The target was a DUF1353 domain-containing protein.

Target sequence: MRKVYKFVHTEDTSIKTGIYGRVFESDWLKVEADGTITVKGSNGLGYAWDGCSPKFNFLQFTCGTPDGMLVFETCKPITYYASMFHDVLYQYKKEIDITRKETDKLFKENLKKANFIWWWLYYFAVWAFGWIKGKWKVK

Starting binder sequence: QDDDDSDREFIEFVKKLMERLMEDGGLSAEKVRMVKDAVRNFPSNNPQLVRMVIRFLEMLEEALEQ

The predicted pose of the binder on its target:
């Protein structure tokens, strides 16, 4: 039985980060030396991931879901983009020159930019549980 | 009365504890238990918020003991 994902992102979406000097490209991820990171959502049927669940289900009282309240301008949960970029980087953790620490800090920064008041708890959670996901190419 | 100030004080307390754990590196069930005890002893007017943080710490403690 194929897994059904909570979200699918069907367009290329880029963010500017402070992670410089790294280059990588795959089906779903592009990393450029100038700090631009792109989820290649226009590829295939789109990039799919489970948002912040299940690892954040214990926080369901914050917004009724681990993904947070919908944002009026986008009609997406407040954590949508932060979790998407975090997930795609974790998917390629054995191949990219980006560390787990850098990836988790980017998650924090994206949540703070979204004005998600629980950013500190979510950041700590991914830091604390990230070791379960296996090893990264670089430390 | 507005409970926002009490909740804010609790959240800042928890944030400081978590930041210290992250700066020290290395995470252990013992360190998590110490944080859990400190959270339990904090004078908070919002037991639901405290319980959320405690449940998270309990899950983390269990994972570290495996």
């Amino acid at each position: 039985m194929r897994k059904v994902y909570k979200f699918v992102h069907t367009e290329d979406t880029s963010i500017k980060t402070g992670i410089y000097g790294r280059v990588f490209e795959s089906d779903w991820l592009k990393v450029e030396a100038d700090g631009t990171i792109t989820v290649k959502g226009s590829n295939g049927l789109g990039y799919a991931w489970d948002g912040c669940s299940p690892k954040f289900n214990f926080l369901q009282f914050t917004c009724g879901t681990p993904d947070g309240m919908l944002v009026f301008e986008t009609c997406k949960p407040i954590t949508y983009y932060a979790s998407m970029f975090h997930d795609v980087l974790y998917q390629y953790k054995k191949e990219i020159d980006i560390t787990r620490k850098e990836t988790d800090k980017l998650f924090k920064e994206n949540l703070k930019k979204a004005n998600f008041i629980w950013w500190w708890l979510y950041y700590f959670a991914v830091w604390a549980f990230g070791w379960i996901k296996g090893k990264w190419k670089v430390k | 009365q507005d409970d926002d100030d009490s909740d804010r004080e609790f959240i800042e307390f928890v944030k400081k504890l978590m930041e210290r754990l992250m700066e020290d590196g290395g995470l252990s069930a013992e360190k998590v238990r110490m944080v859990k005890d400190a959270v339990r002893n904090f004078p908070s007017n919002n037991p639901q918020l405290v319980r959320m943080v405690i449940r998270f710490l309990e899950m983390l403690e269990e994972a570290l003991e495996q």

All structures and outcomes described here were predicted by computation, not measured.

## Variant 1: K15I+L21K+M22K

The K15I+L21K+M22K variant was predicted to bind far worse than the starting design, the first template. In the binder's first helix, Lys15 had rested against target Trp120, Leu21 against Phe124, and Met22 against Tyr123, Phe124 and Trp127. The variant could not be placed reliably on the target. Lysines may have suited this aromatic surface poorly, but no mutation was isolated. The template was kept.

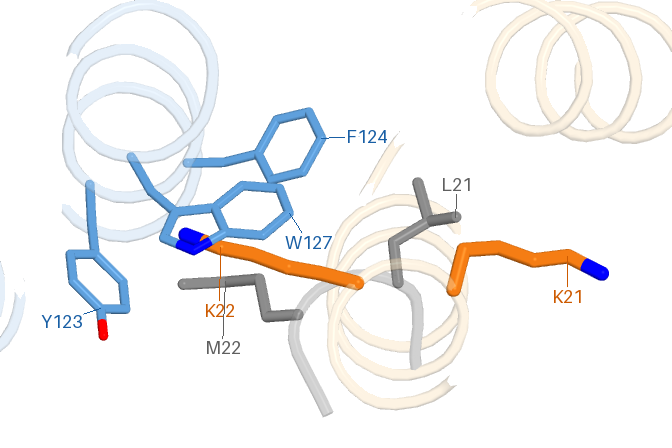
L21K and M22K, laid onto the earlier pose, near target Tyr123, Phe124 and Trp127, with old side chains gray, new ones orange and target residues blue. Throughout, dashed lines are the polar contacts of just the one model drawn; the description keeps to bonds found in a majority of the models.

## Variant 2: M18F

Put simply, M18F made the binder stick more tightly in the model. Like the methionine before it, Phe18 in the first helix met target Trp120, Leu121 and Phe124. Since the partners were unchanged, the gain probably came from a larger, more rigid ring fitting this hydrophobic patch better. The variant became the template.

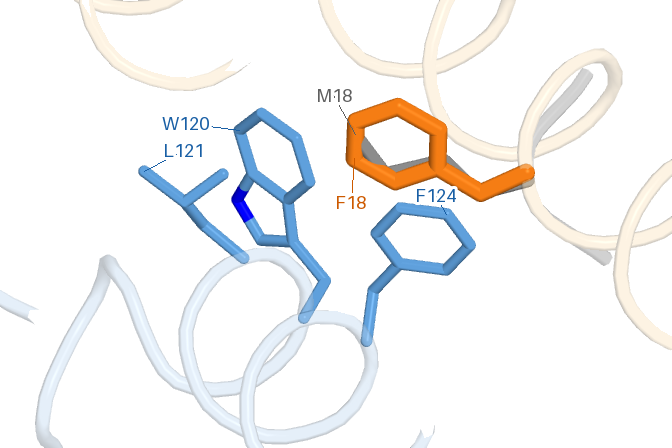
M18F beside target Trp120, Leu121 and Phe124.

## Variant 3: F56W

With F56W, the target was expected to be held more weakly. Phe56, in the binder's third helix, had touched target Phe58, Leu121, Phe124, Ala125 and Phe129; tryptophan kept all but Leu121. Binder Leu49 and Met52 also lost target Trp118, although binder Ile11 gained it, and Met52 traded target Leu59 for Phe61. The bulkier ring may have disturbed the surrounding fit, and Phe56 stayed.

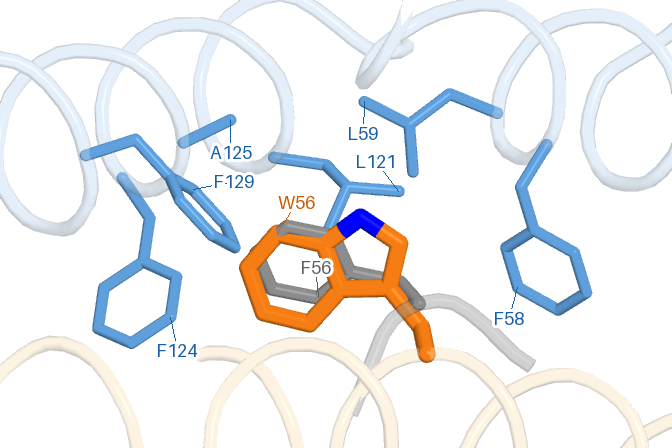
F56W among target Phe58, Leu121, Phe124, Ala125 and Phe129.

## Variant 4: L60A

The L60A variant was computed to bind far worse. Leu60, in the binder's third helix, had lain against target Phe124, Ala128 and Phe129, and with alanine no dependable complex emerged. A methyl group was probably too short to cover that nonpolar surface. The template kept its leucine.

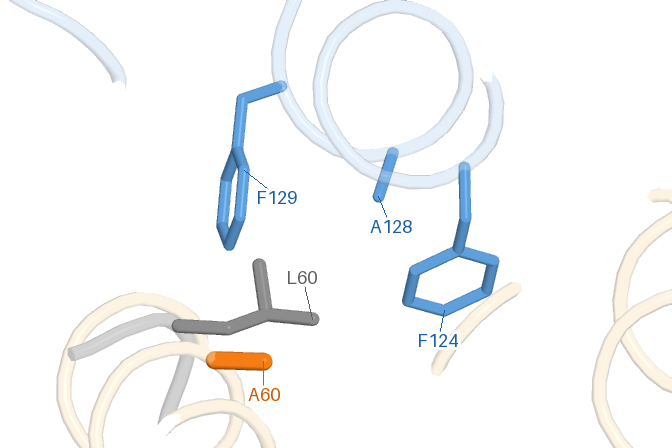
L60A beside target Phe124, Ala128 and Phe129.

## Variant 5: M22E

M22E made the binder stick more tightly, according to the prediction. Glutamate kept methionine's contacts with target Tyr123 and Trp127, gave up Phe124, and formed a hydrogen bond to Tyr123. Elsewhere, binder Ala63 reached target Phe129 while binder Leu60 left Phe124. A carboxylate is a good partner for a tyrosine hydroxyl, which may explain the gain. M22E joined M18F in the template.

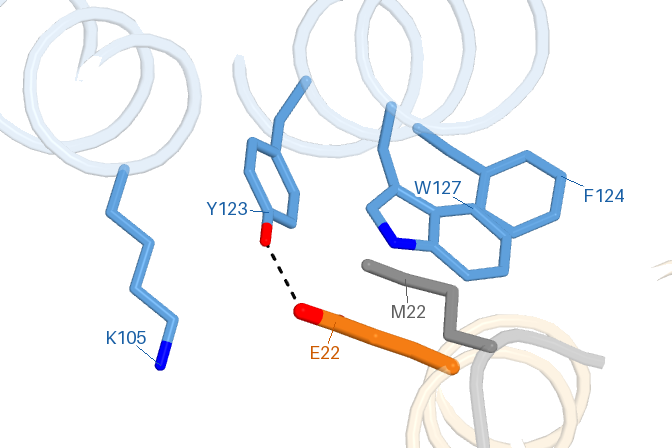
M22E with target Lys105, Tyr123, Phe124 and Trp127.

## Variant 6: M52F

Adopting M52F was predicted to weaken the hold on the target. Met52, in the binder's third helix, had spread across target Phe58, Leu59, Phe61, Thr62, Trp118 and Leu121, whereas phenylalanine only grazed Phe58. Binder Leu60 did regain target Phe124. In this template, a flexible chain seemed to follow the surface better than a rigid ring, and Met52 was retained.

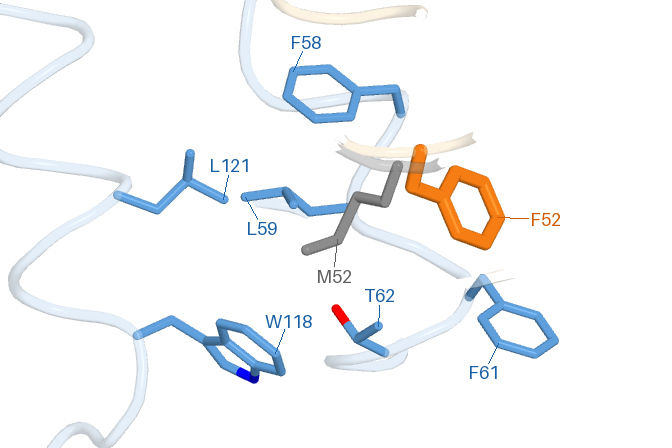
M52F near target Phe58, Leu59, Phe61, Thr62, Trp118 and Leu121.

## Variant 7: L64R

The L64R variant bound far worse in the model. Leu64, near the end of the binder's third helix, had touched target Trp131. Arginine found no lasting partner, and binder Met52 lost target Leu59. Exchanging a hydrophobic contact for a charge plausibly contributed, though these changes hardly explained so large a drop. The mutation was discarded.

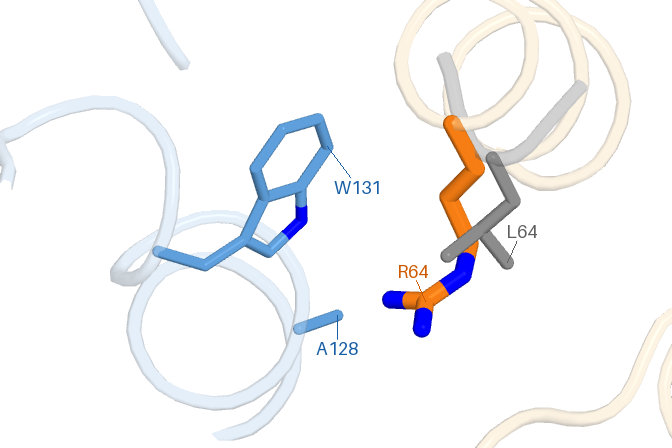
L64R near target Ala128 and Trp131.

## Variant 8: K15R+L27P+M52F

In short, K15R+L27P+M52F loosened predicted binding. Binder Arg15 added target Trp119 to Trp120, and Pro27, in a binder loop, added target Trp131 to Trp127 and Ala128. Binder Phe52 kept methionine's partners except target Phe61 and Thr62. Elsewhere, binder Leu60 and Leu64 gained target Phe124 and Ile132, respectively, while binder Phe56 lost Phe129. New contacts thus did not guarantee improvement. M52F, unfavorable alone, may have contributed, and the template stood.

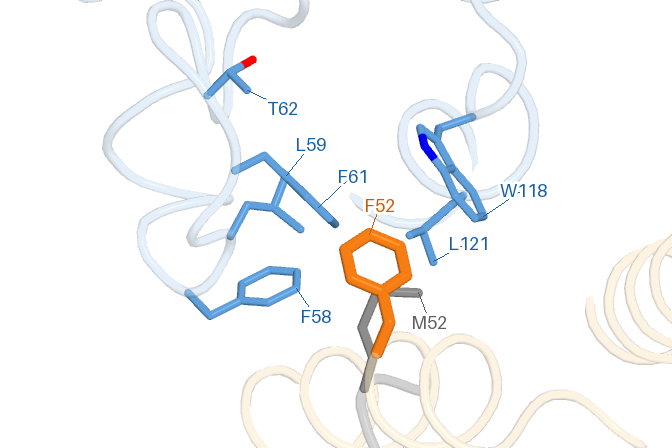
M52F among target Phe58, Leu59, Phe61, Thr62, Trp118 and Leu121.

## Variant 9: R20E

With R20E, the target was expected to be held about equally tightly. Neither side chain at this position in the binder's first helix made lasting contact with the target, which probably explained why reversing the charge mattered so little. Arg20 remained.

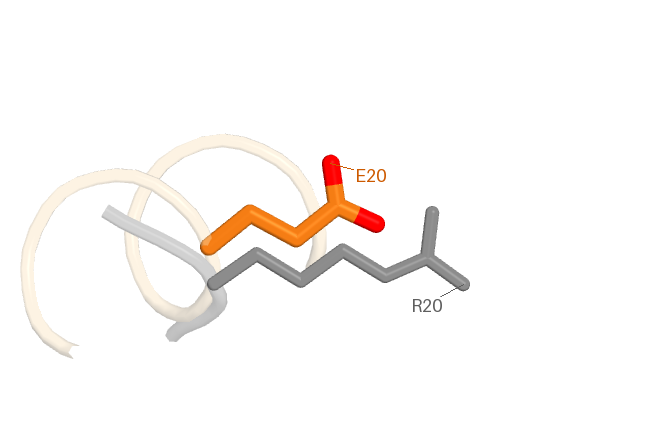
R20E, with no target residue close enough to be drawn.

## Variant 10: F18L

The F18L variant was predicted to bind worse. Leucine still met target Trp120 and Phe124 but no longer reached Leu121, and binder Phe56 lost target Phe129. Phenylalanine had now outperformed both methionine and leucine, suggesting that this site rewarded a ring's size and shape beyond hydrophobicity alone. Phe18 was kept.

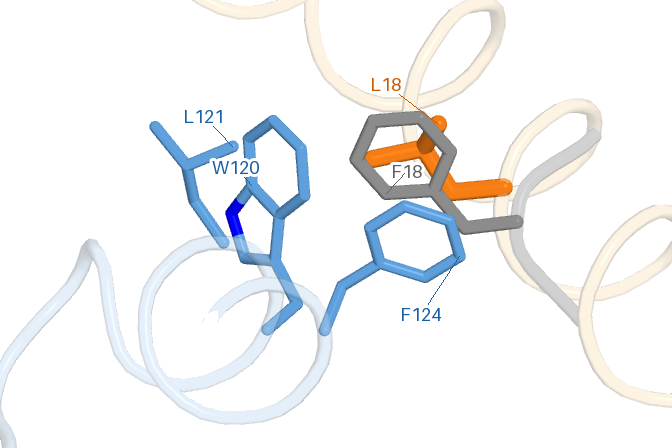
F18L beside target Trp120, Leu121 and Phe124.

## Variant 11: K15Y

Put simply, K15Y made the modelled binder stick less tightly. Tyrosine preserved lysine's contact with target Trp120 and added Trp119, so the contacts did not explain the loss. The template was unchanged.

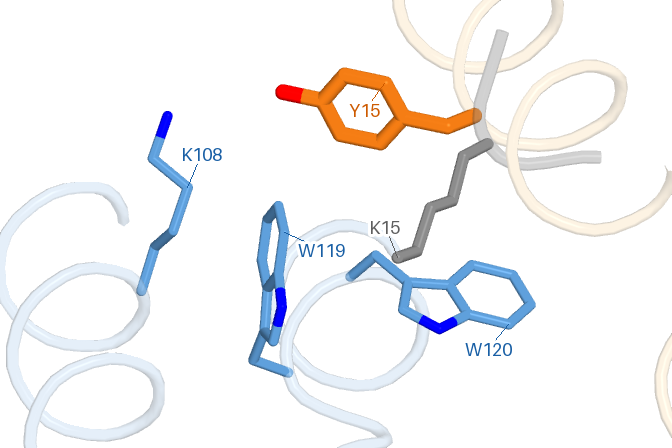
K15Y near target Lys108, Trp119 and Trp120.

## Variant 12: V14A+E22R+L60N

Adopting V14A+E22R+L60N was predicted to weaken the hold greatly. Binder Val14 had touched target Trp120, Glu22 had hydrogen-bonded to target Tyr123, and Leu60 had covered target Ala128 and Phe129. No trustworthy bound arrangement was found for the variant. Losing Leu60 was a plausible cause, given L60A, but the smaller residue at 14 and reversed charge at 22 could also have mattered. None was carried forward.

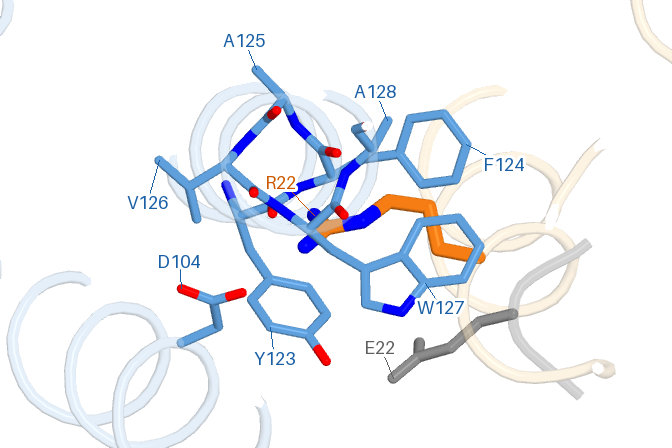
E22R, laid onto the earlier pose, near target Asp104, Tyr123, Phe124 and Trp127.

## Variant 13: K15R+G26R+V53F

The K15R+G26R+V53F variant was computed to bind better. Binder Arg15 lay against target Trp120 as lysine had, and loop position 26 had no stable partner before or after. In the binder's third helix, Val53 had also lacked one, but Phe53 reached target Trp118, Trp120 and Leu121. Binder Leu60 regained target Phe124, while binder Leu49, Phe56 and Met59 lost target Trp118, Leu121 and Phe58, respectively. The new aromatic packing offered a plausible explanation, but no mutation was tested alone. All three entered the template.

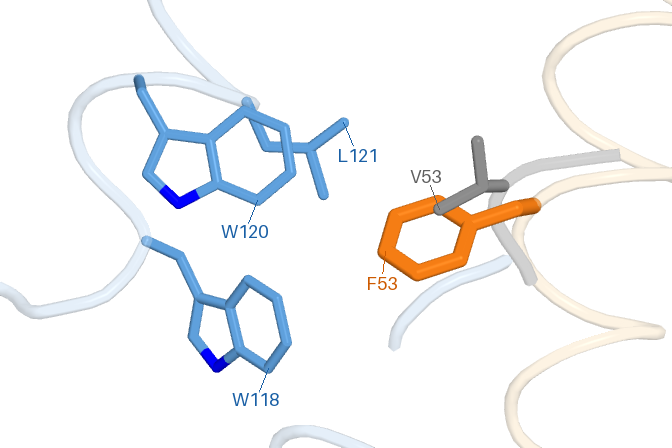
V53F beside target Trp118, Trp120 and Leu121.

## Variant 14: L27P+S28T+M52F

L27P+S28T+M52F made the binder stick far less tightly in the prediction. Binder Leu27 had leaned on target Trp127 and Ala128, its loop neighbor Ser28 had lacked a steady partner, and Met52 had met target Phe58, Leu59 and Thr62. The variant's position on the target was too uncertain to interpret. L27P and M52F had also appeared together in an earlier unfavorable variant, but the cause here remained unresolved. The template was retained.

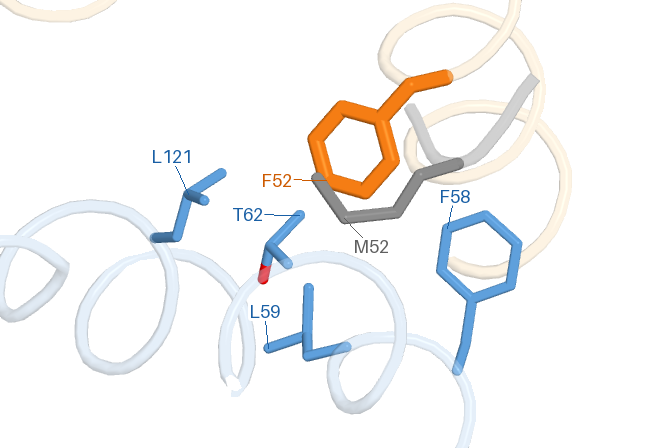
M52F with target Phe58, Leu59, Thr62 and Leu121.

## Variant 15: L21I

With L21I, the predicted hold on the target was about equally tight. Isoleucine kept leucine's contact with target Phe124 and added Trp127. Binder Gln48 also hydrogen-bonded to the backbone of target Phe61, and binder Arg55 touched that residue. These additions brought no clear benefit; similar hydrophobic side chains apparently served equally well. Leu21 stayed.

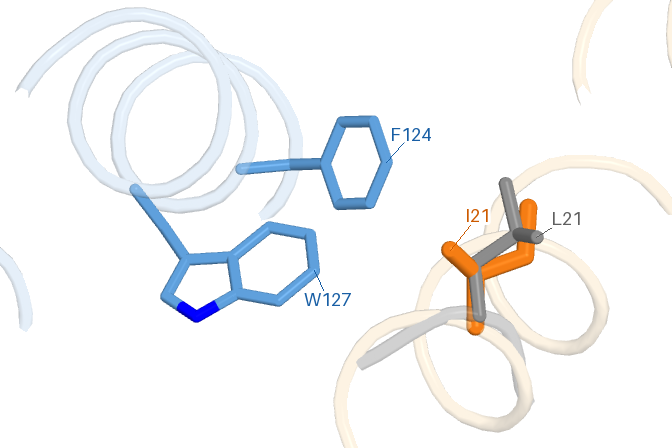
L21I beside target Phe124 and Trp127.

## Variant 16: D24E+R51E+M52F

The D24E+R51E+M52F variant was predicted to bind about as well as the template. Binder positions 24 and 51, in the first and third helices, made no persistent target contact before or after. Phe52 kept target Phe58 and Leu59 and exchanged Thr62 for Leu121, while binder Phe56 and Met59 recovered target Leu121 and Phe58, respectively. The cost of M52F therefore seemed to depend on the surrounding sequence. The mutations were not adopted.

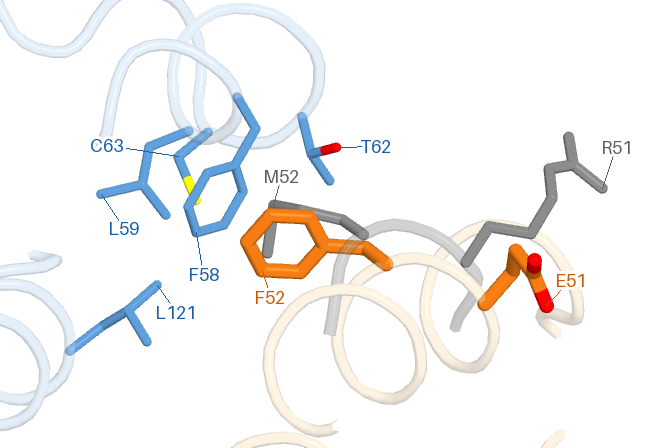
M52F and R51E near target Phe58, Leu59, Thr62, Cys63 and Leu121.

## What the target wanted

The best design was variant 13, which carried K15R+M18F+M22E+G26R+V53F relative to the start. It was predicted to bind far better than the starting binder, with a confidently modelled interface.

Final binder sequence: QDDDDSDREFIEFVRKLFERLEEDGRLSAEKVRMVKDAVRNFPSNNPQLVRMFIRFLEMLEEALEQ

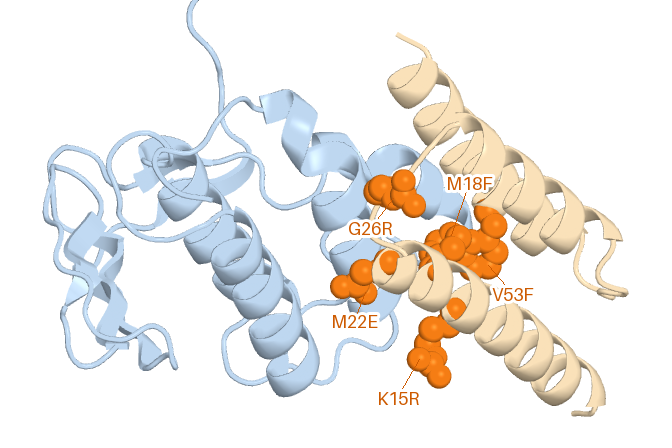
The final complex, with the target pale blue, the binder pale orange and side chains that differ from the start as orange spheres.

The predictions favored a largely hydrophobic binder face against the target's aromatic surface. In the binder's first helix, this meant phenylalanine at 18 against target Trp120, Leu121 and Phe124, flanked by binder Ile11, Val14 and leucine or isoleucine at 21. Glutamate at 22 supplied a hydrogen bond to target Tyr123, and loop residue Leu27 covered target Trp127 and Ala128. In the binder's third helix, the favored set was flexible methionine at 52, phenylalanine at 56 and leucine at 60, with Phe53 supported only as part of a combination.

The predictions argued against shrinking binder residues 18 or 60, enlarging 56 to tryptophan, or placing tyrosine at 15. They also disfavored arginine at 64, although Leu64 was not among the final contacts. Phenylalanine at 52 appeared only in variants that were neutral or worse, and positive charges at 21 and 22 remained suspect, having been tried only alongside other mutations.